# Reading a nanobody interface with SA2060

A glutamate sits on a strand in the middle of this site on SA2060, an uncharacterized HTH-type transcriptional regulator from Staphylococcus aureus. A nanobody binder of 126 residues is modelled against that strand and the surrounding loops and helices. Every structure and effect here is computed, and none has been confirmed by experiment.

Target sequence: MLSQEFFNSFITIYRPYLKLAEPILEKHNIYYGQWLILRDIAKHQPTTLIEISHRRAIEKPTARKTLKALIENDLITVENSLEDKRQKFLTLTPKGHELYEIVCLDVQKLQQAVVAKTNISQDQMQETINVMNQIHEILLKEAHND

Starting nanobody: QVQLQESGGGLVQPGSSLRLSCAASGFTFEDYNMHWVRQAPGKGPEWVSIITDVGNATNYATSVKGRFSISRDNPSKTLYLQMNSLRPEDSAVYYCARPKELKSLDEVPSGDFDYRGQGTQVTVSS

Folding the sequences together gives this model.
């Protein structure tokens, strides 16, 4: 069944990609889970723990633990949200901006090297991204149904 | 020696636009997120907007979203607030503010901001 094969392809790609990406992240003293949250903040700042938990479909305690590590490493700034004092705004520090940019460049080199060993066109990649975004939107919506 | 000086307020008619400016000195302006806050007579301070240190992201209070636009120019150490479609309820003293950075997600701050200026009065006519 084509849909089953399609979804199985996500699973088969993920772990080999991590094996290649994790040494790059370790060189910069950041774990993959921390990198994903740092990247999410870079794209959506100023943002909150609740928004991060929602966008990434991760549990709030898991996100909180990772945010604590990012704060301790001086990668993100915490400040009060005056509109909702129960929440805190999260943004990158100057150190966090620099780390985000350096890691992005190194990860991009890996990704480009992998693609260069294929016959995949830019049009094929763009259409795949469009399909993946539609699936992601539905999965995220279904994951947050009460 | 941290100084924040607001300007650009005035008396205007409903529907008008104003552009507020805030000149910053005495600190490394480009290292800090910056905010606008306003206070009407007899009311507590109301948060208006935030812009990140590099100026690449912003957020707004729901009461001003779509009408106000925050920006900054780091070389000139200046923060701006473009206010469009002004309403009588926007009348207030407007302050730019440097936020208080917290040490943890659980910290209860003793105040909302480290510094703010003397403010500039915006009055939307009655």
């Amino acid at each position: 069944m084509l849909s089953q094969e399609f979804f199985n392809s996500f699973i088969t790609i993920y772990r080999p990609y991590l094996k290649l990406a994790e040494p790059i992240l370790e060189k910069h003293n950041i774990y993959y889970g921390q990198w994903l949250i740092l990247r999410d903040i870079a794209k959506h700042q100023p943002t909150t723990l609740i928004e991060i938990s929602h966008r990434r479909a991760i549990e709030k305690p898991t996100a909180r633990k990772t945010l604590k590590a990012l704060i301790e490493n001086d990668l993100i700034t915490v400040e009060n949200s005056l509109e909702d004092k129960r929440q805190k705004f999260l943004t990158l520090t100057p150190k966090g901006h620099e780390l985000y940019e350096i890691v992005c460049l190194d990860v991009q080199k890996l990704q480009q090297a992998v693609v260069a060993k294929t016959n995949i066109s830019q049009d094929q990649m763009q259409e795949t991204i469009n399909v993946m975004n539609q699936i992601h939107e539905i999965l995220l919506k279904e994951a947050h149904n009460d | 020696q941290v100084q924040l000086q607001e300007s650009g307020g005035g008396l205007v008619q409903p529907g008008s636009s104003l552009r507020l400016s805030c000149a910053a000195s005495g600190f490394t302006f480009e290292d800090y997120n910056m905010h606008w806050v306003r206070q009407a007579p007899g009311k507590g301070p109301e948060w208006v907007s935030i812009i990140t240190d590099v100026g690449n992201a912003t957020n707004y209070a729901t009461s001003v979203k779509g009408r106000f636009s925050i920006s900054r120019d780091n070389p000139s150490k200046t923060l701006y607030l473009q206010m469009n479609s002004l309403r009588p309820e926007d009348s207030a003293v407007y302050y730019c503010a440097r936020p208080k950075e917290l040490k943890s997600l659980d910290e209860v701050p003793s105040g909302d901001f480290d510094y703010r200026g003397q403010g500039t009065q915006v009055t939307v006519s009655s």

Numbering runs sequentially along each chain and follows no antibody scheme. All mutations are in the binder. Each mutant is built on, and compared with, the best design so far, called the reference.

## 1. Leu105Gln

After Leu105Gln in CDR3, does the binder attach to the target better than before?

Prediction: No, it is expected to attach far less well, and the starting design remains the reference. Leucine lies against target Arg64, Leu67, Ile71 and Val78, while its backbone hydrogen-bonds to target Lys88. With glutamine, the binder has no reliable placement. A polar amide probably suits this largely hydrophobic patch poorly.

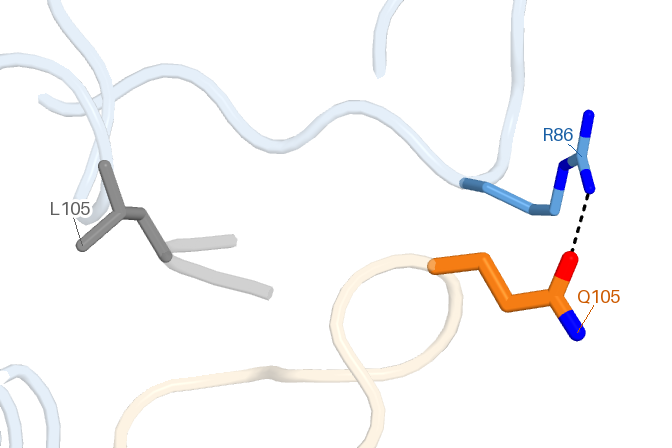
Leu105Gln near target Arg86, with the old binder laid onto the new pose, the old side chain gray, the new one orange and the target blue. In every panel, a dashed line is a polar contact in that particular model; the text follows the consensus of the predictions, so the two can differ.

## 2. Pro99Asn

Would Pro99Asn in CDR3 leave the nanobody binding any differently from the reference?

Prediction: Yes, computed binding is far weaker, so proline stays. Its ring rests against target Glu79, the central glutamate, whereas the mutant's position on the target is uncertain. Proline restricts the backbone, and it may hold the start of CDR3 in a shape that the more flexible asparagine cannot maintain.

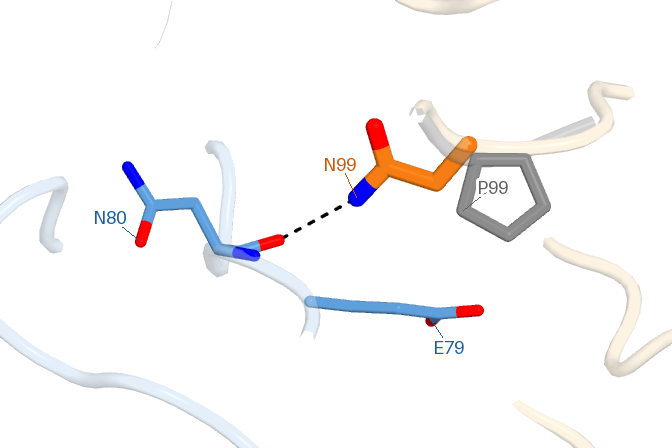
Pro99Asn beside target Glu79 and Asn80.

## 3. Asp112Ile

If the reference acquires Asp112Ile in CDR3, which way does binding move?

Prediction: Downward, most likely, and the mutation is set aside. Aspartate touches target Leu82, which might seem a natural partner for isoleucine, yet the mutant yields no dependable model of the complex. A hydrophobic neighbour alone appears to be a poor guide to what this position needs.

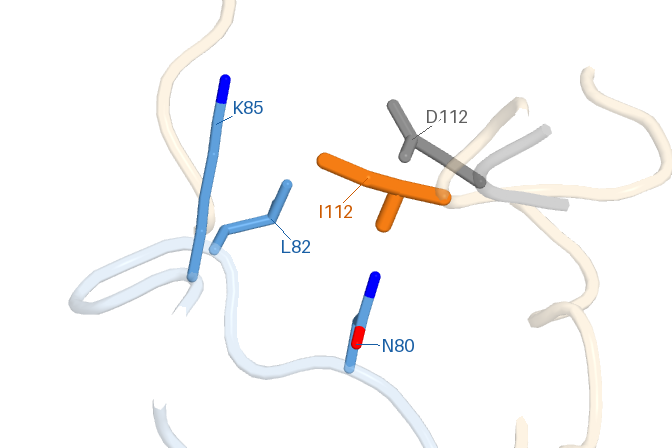
Asp112Ile with target Asn80, Leu82 and Lys85.

## 4. Pro109His

Should the CDR3 mutant Pro109His be considered a downgrade from the reference?

Prediction: No, it is essentially a lateral move, and the reference stands. Both side chains contact target Asn80, and histidine adds a hydrogen bond to it. Elsewhere, binder Thr52 gains contact with target Thr91 and binder Asn56 bonds to target Gln45, but hydrogen bonds to target His97 and Glu83 disappear. The gains and losses may cancel.

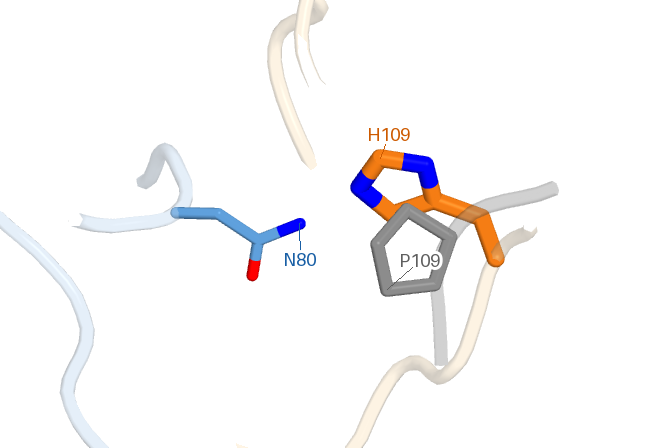
Pro109His next to target Asn80.

## 5. Ala57Leu

With Ala57Leu in CDR2, does the binder hold the target better?

Prediction: No, its modelled hold is far poorer, so alanine is retained. Alanine sits against target Gln45, on a loop, while the leucine mutant cannot be placed with confidence. One plausible reading is that the space accommodates a methyl group but not a larger, branched side chain.

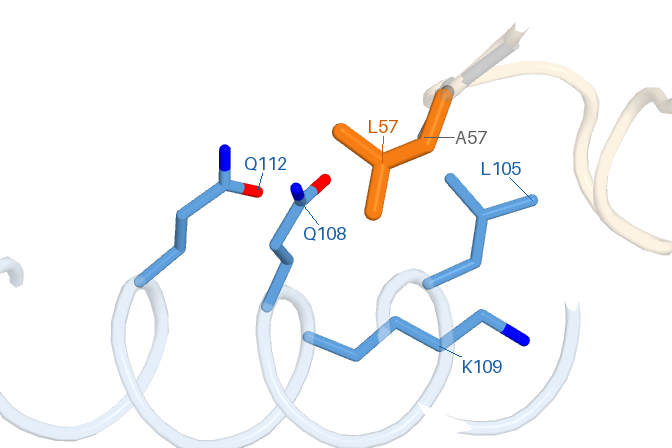
Ala57Leu, with the old binder laid onto the new pose and the target's Leu105, Gln108, Lys109 and Gln112 drawn.

## 6. Pro99Val

Does Pro99Val in CDR3 make any difference to binding?

Prediction: Yes, the mutant is expected to bind far more weakly and is dropped. Proline's contact with target Glu79 gives way to an unreliable pose. Since nonpolar valine fares as badly as polar asparagine, the important feature is probably proline's ring and the backbone geometry it imposes.

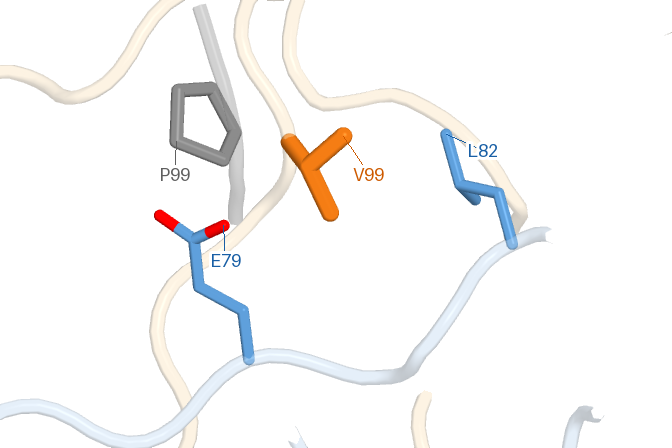
Pro99Val with target Glu79 and Leu82.

## 7. Val54Gln

Suppose the reference takes on Val54Gln in CDR2: where does binding go?

Prediction: Probably nowhere; it stays flat, and valine remains. Valine leans on target His97, whereas glutamine finds no steady partner. The binder shifts, and its Trp47 leaves target Leu82, Glu83 and Phe89. In possible compensation, binder Asn33 hydrogen-bonds to target Glu79, and binder His35 meets target Pro46 and Leu82.

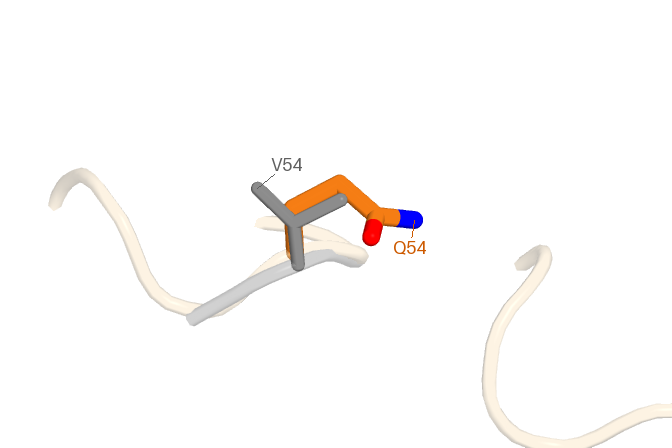
Val54Gln, with the old binder laid onto the new pose and no target residue close enough to draw.

## 8. Asp53Tyr

Is Asp53Tyr in CDR2 a step down from the reference?

Prediction: No, it is a step up, and this mutant becomes the reference. Aspartate hydrogen-bonds to target His97. Tyrosine instead lies against target Thr93, Pro94 and His97 and bonds to the backbone of that threonine. Binder Leu105 also gains packing against target Lys88. The surface around target Pro94 may prefer an uncharged partner with some nonpolar area.

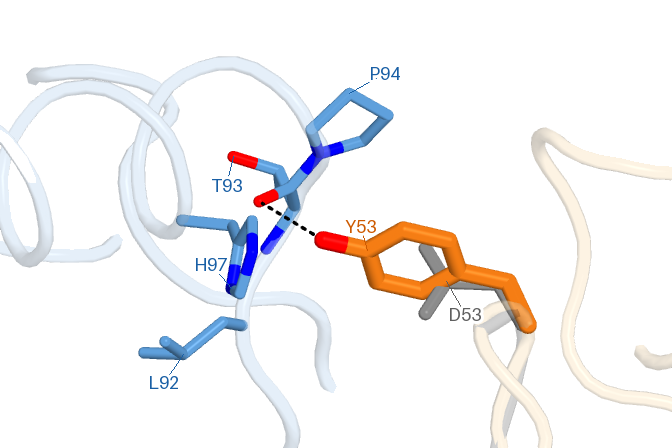
Asp53Tyr among target Leu92, Thr93, Pro94 and His97.

## 9. Asp112Ile

Now that the binder carries Tyr53, does Asp112Ile help it attach?

Prediction: No, it is computed to attach slightly less well, so aspartate stays. In this reference, aspartate both touches target Leu82 and hydrogen-bonds to target Asn80. Isoleucine keeps the leucine contact, but its side chain cannot form the bond, which may explain the small cost. Packing also lapses between binder Phe113 and target Leu82, and between binder Leu105 and target Lys88.

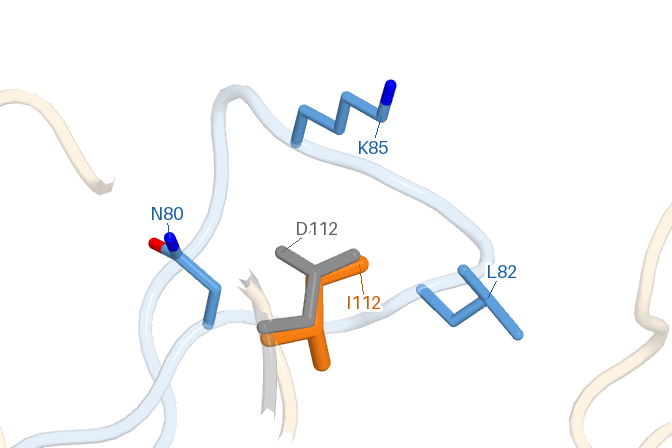
Asp112Ile beside target Asn80, Leu82 and Lys85.

## 10. Lys100Arg

Would Lys100Arg in CDR3 change how strongly the nanobody binds?

Prediction: No, modelled binding is essentially the same, and lysine is kept. Either positive side chain only grazes target Val78 and Glu79, which fits a peripheral role. Binder Tyr53 loses contact with target His97, and binder Glu101 with target Thr77, at no evident cost.

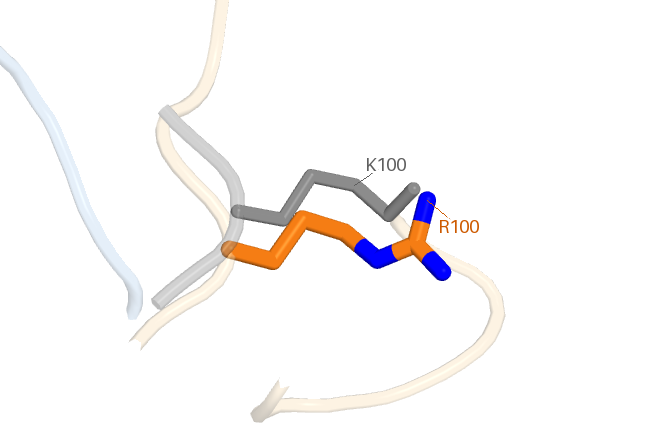
Lys100Arg, with no target residue near enough to be shown.

## 11. Leu102Ser

If Leu102Ser enters CDR3 of the reference, in which direction does binding move?

Prediction: Most likely downward, so the mutation is not carried forward. Leucine nestles against target Val78, Glu79 and Lys88, and its backbone hydrogen-bonds to the backbone of that valine. The serine mutant has no trustworthy pose. Serine could in principle make the same backbone bond, so the loss suggests that leucine's bulk helps seat the loop on the strand.

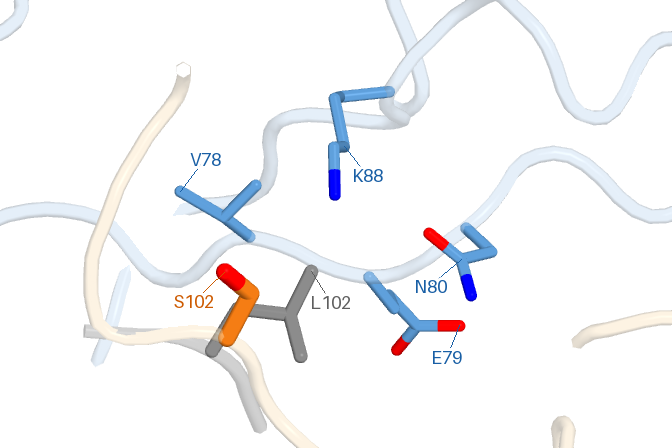
Leu102Ser with target Val78, Glu79, Asn80 and Lys88.

## 12. Leu105Gln

Does Leu105Gln count as a downgrade when the reference contains Tyr53?

Prediction: Yes, a large one, and leucine stays. Here leucine contacts target Arg64, Leu67, Ile71 and Lys88, with a backbone hydrogen bond to the lysine. Glutamine again leaves the binder's placement in doubt. The same outcome in both backgrounds supports the inference that this target helix needs a hydrophobic partner.

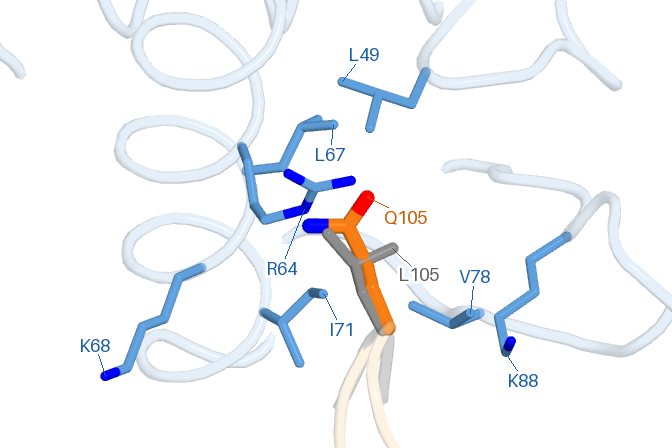
Leu105Gln amid target residues including Arg64, Leu67, Ile71, Val78 and Lys88.

## 13. Tyr53Trp

After Tyr53Trp in CDR2, does the binder attach more firmly?

Prediction: No, it is expected to attach about as before, leaving the reference unchanged. Tryptophan covers target Thr93, Pro94 and His97 as tyrosine does, while the hydrogen bond moves from the backbone of target Thr93 to that of Leu92. Binder Leu105 loses its packing against target Lys88. A larger ring seems to offer nothing extra.

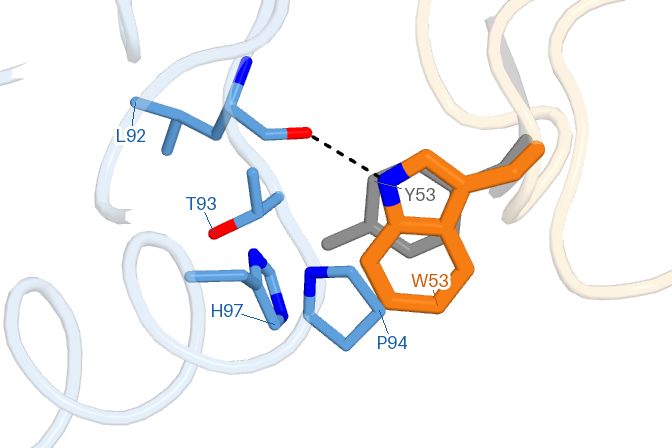
Tyr53Trp against target Leu92, Thr93, Pro94 and His97.

## 14. Asp112Tyr

Would the CDR3 mutant Asp112Tyr bind any differently from the reference?

Prediction: Yes, slightly more weakly in the model, so it is not adopted. Tyrosine spreads over target Asn80, Ser81, Leu82 and Lys85 but lacks aspartate's hydrogen bond to the asparagine. Binder Val37 reaches target Leu82 and binder Asp106 forms a salt bridge with target Lys68, while binder Leu105 stops packing against target Lys88. As with isoleucine, nonpolar surface apparently fails to replace aspartate's polar interaction.

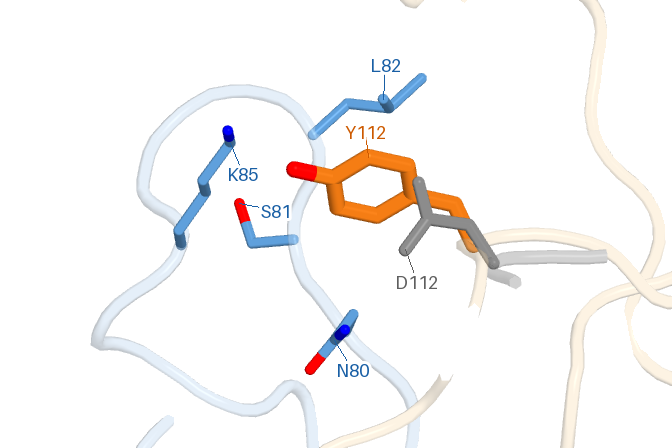
Asp112Tyr alongside target Asn80, Ser81, Leu82 and Lys85.

## 15. Tyr53Ala

Were the reference to acquire Tyr53Ala in CDR2, which way would binding go?

Prediction: Most likely upward, by a large margin, and this mutant becomes the reference. Alanine touches only target Pro94, giving up tyrosine's hydrogen bond and its contacts with target Thr93 and His97. Binder Ile50 also parts from target Pro46, and binder Leu105 from target Ile71.

These contacts do not explain the gain. One inference fits the whole series: alanine and the aromatics all remove aspartate's charge and reach target Pro94, but alanine does so without a bulky ring to accommodate.

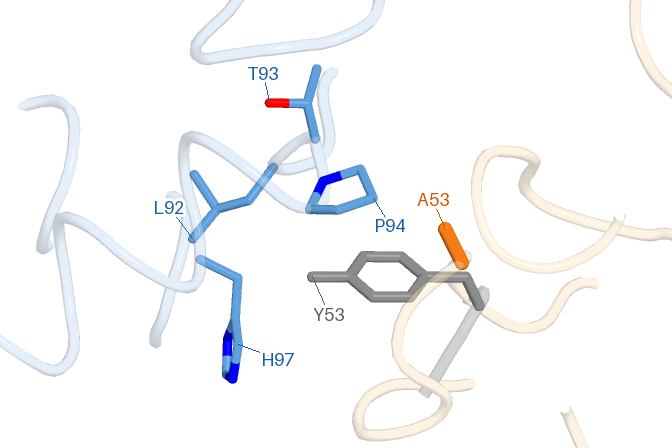
Tyr53Ala facing target Leu92, Thr93, Pro94 and His97.

## 16. Asn33Leu

Should Asn33Leu in CDR1 be regarded as a downgrade?

Prediction: Yes, a severe one, and asparagine is retained. In the reference, its amide hydrogen-bonds to target Glu79 and Thr91. With leucine, no convincing arrangement of the complex emerges. Leucine is similar in size but has no polar side-chain atoms, so it probably leaves those target groups without a partner.

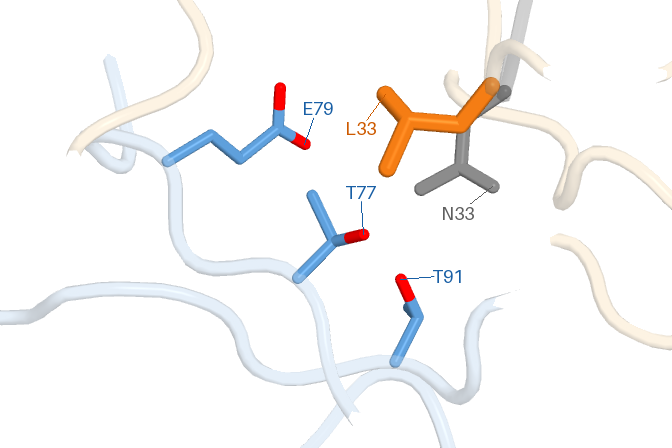
Asn33Leu near target Thr77, Glu79 and Thr91.

## 17. Glu101Val

Does Glu101Val in CDR3 make the binder attach better than before?

Prediction: Yes, computed attachment improves, and the mutation is carried forward. Both glutamate and valine rest against target Thr77, and the mutant gains a hydrogen bond from the backbone of binder Thr62 to target Glu83. Valine may match the threonine's methyl group better, and removing a negative charge near target Glu79 could also help.

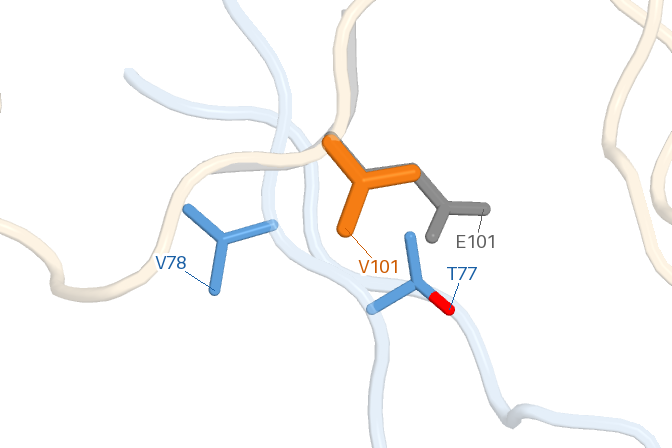
Glu101Val beside target Thr77 and Val78.

## What this target wants from a binder

The best design overall carries Asp53Ala, reached by way of tyrosine, and Glu101Val. It is predicted to bind far better than the starting nanobody, and its interface is modelled with confidence.

Final sequence: QVQLQESGGGLVQPGSSLRLSCAASGFTFEDYNMHWVRQAPGKGPEWVSIITAVGNATNYATSVKGRFSISRDNPSKTLYLQMNSLRPEDSAVYYCARPKVLKSLDEVPSGDFDYRGQGTQVTVSS

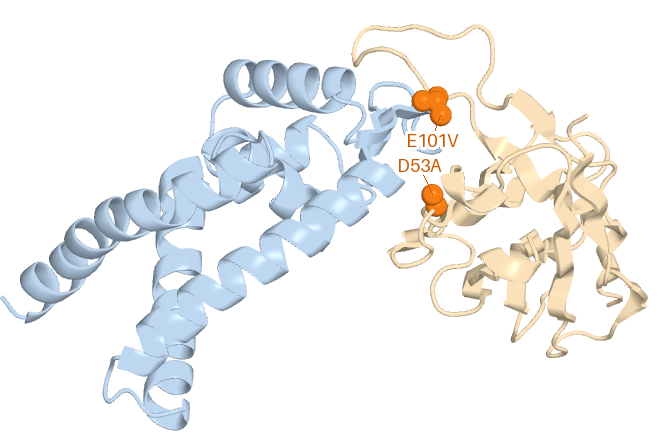
The whole final complex, with the target pale blue, the binder pale orange and the side chains changed by Asp53Ala and Glu101Val as orange spheres.

The predictions favor hydrophobic anchors in CDR3: binder Leu105 against the target helix bearing Arg64 and Leu67, and binder Leu102 on the target strand at Val78. They also favor a rigid proline at binder position 99. Polar partners are preferred where binder Asn33 bonds to target Glu79 and Thr91 and, less sharply, at binder Asp112, which in the final model bonds to target Asn80 and forms a salt bridge with target Lys85.

Elsewhere the models prefer compact, uncharged side chains: binder Ala53 against target Pro94, binder Ala57 against target Gln45, and binder Val101 against target Thr77. Binder positions 54, 100 and 109 each tolerate the replacement tried, without benefit.

The predictions argue against polar replacements for the leucine anchors, loss of the binder's Pro99, leucine at its positions 33 or 57, and acidic side chains at 53 and 101. They also give no reason to add bulk merely for more contact, since tyrosine touches more of the target than either alanine at binder position 53 or aspartate at 112, yet the smaller residue is favored at both.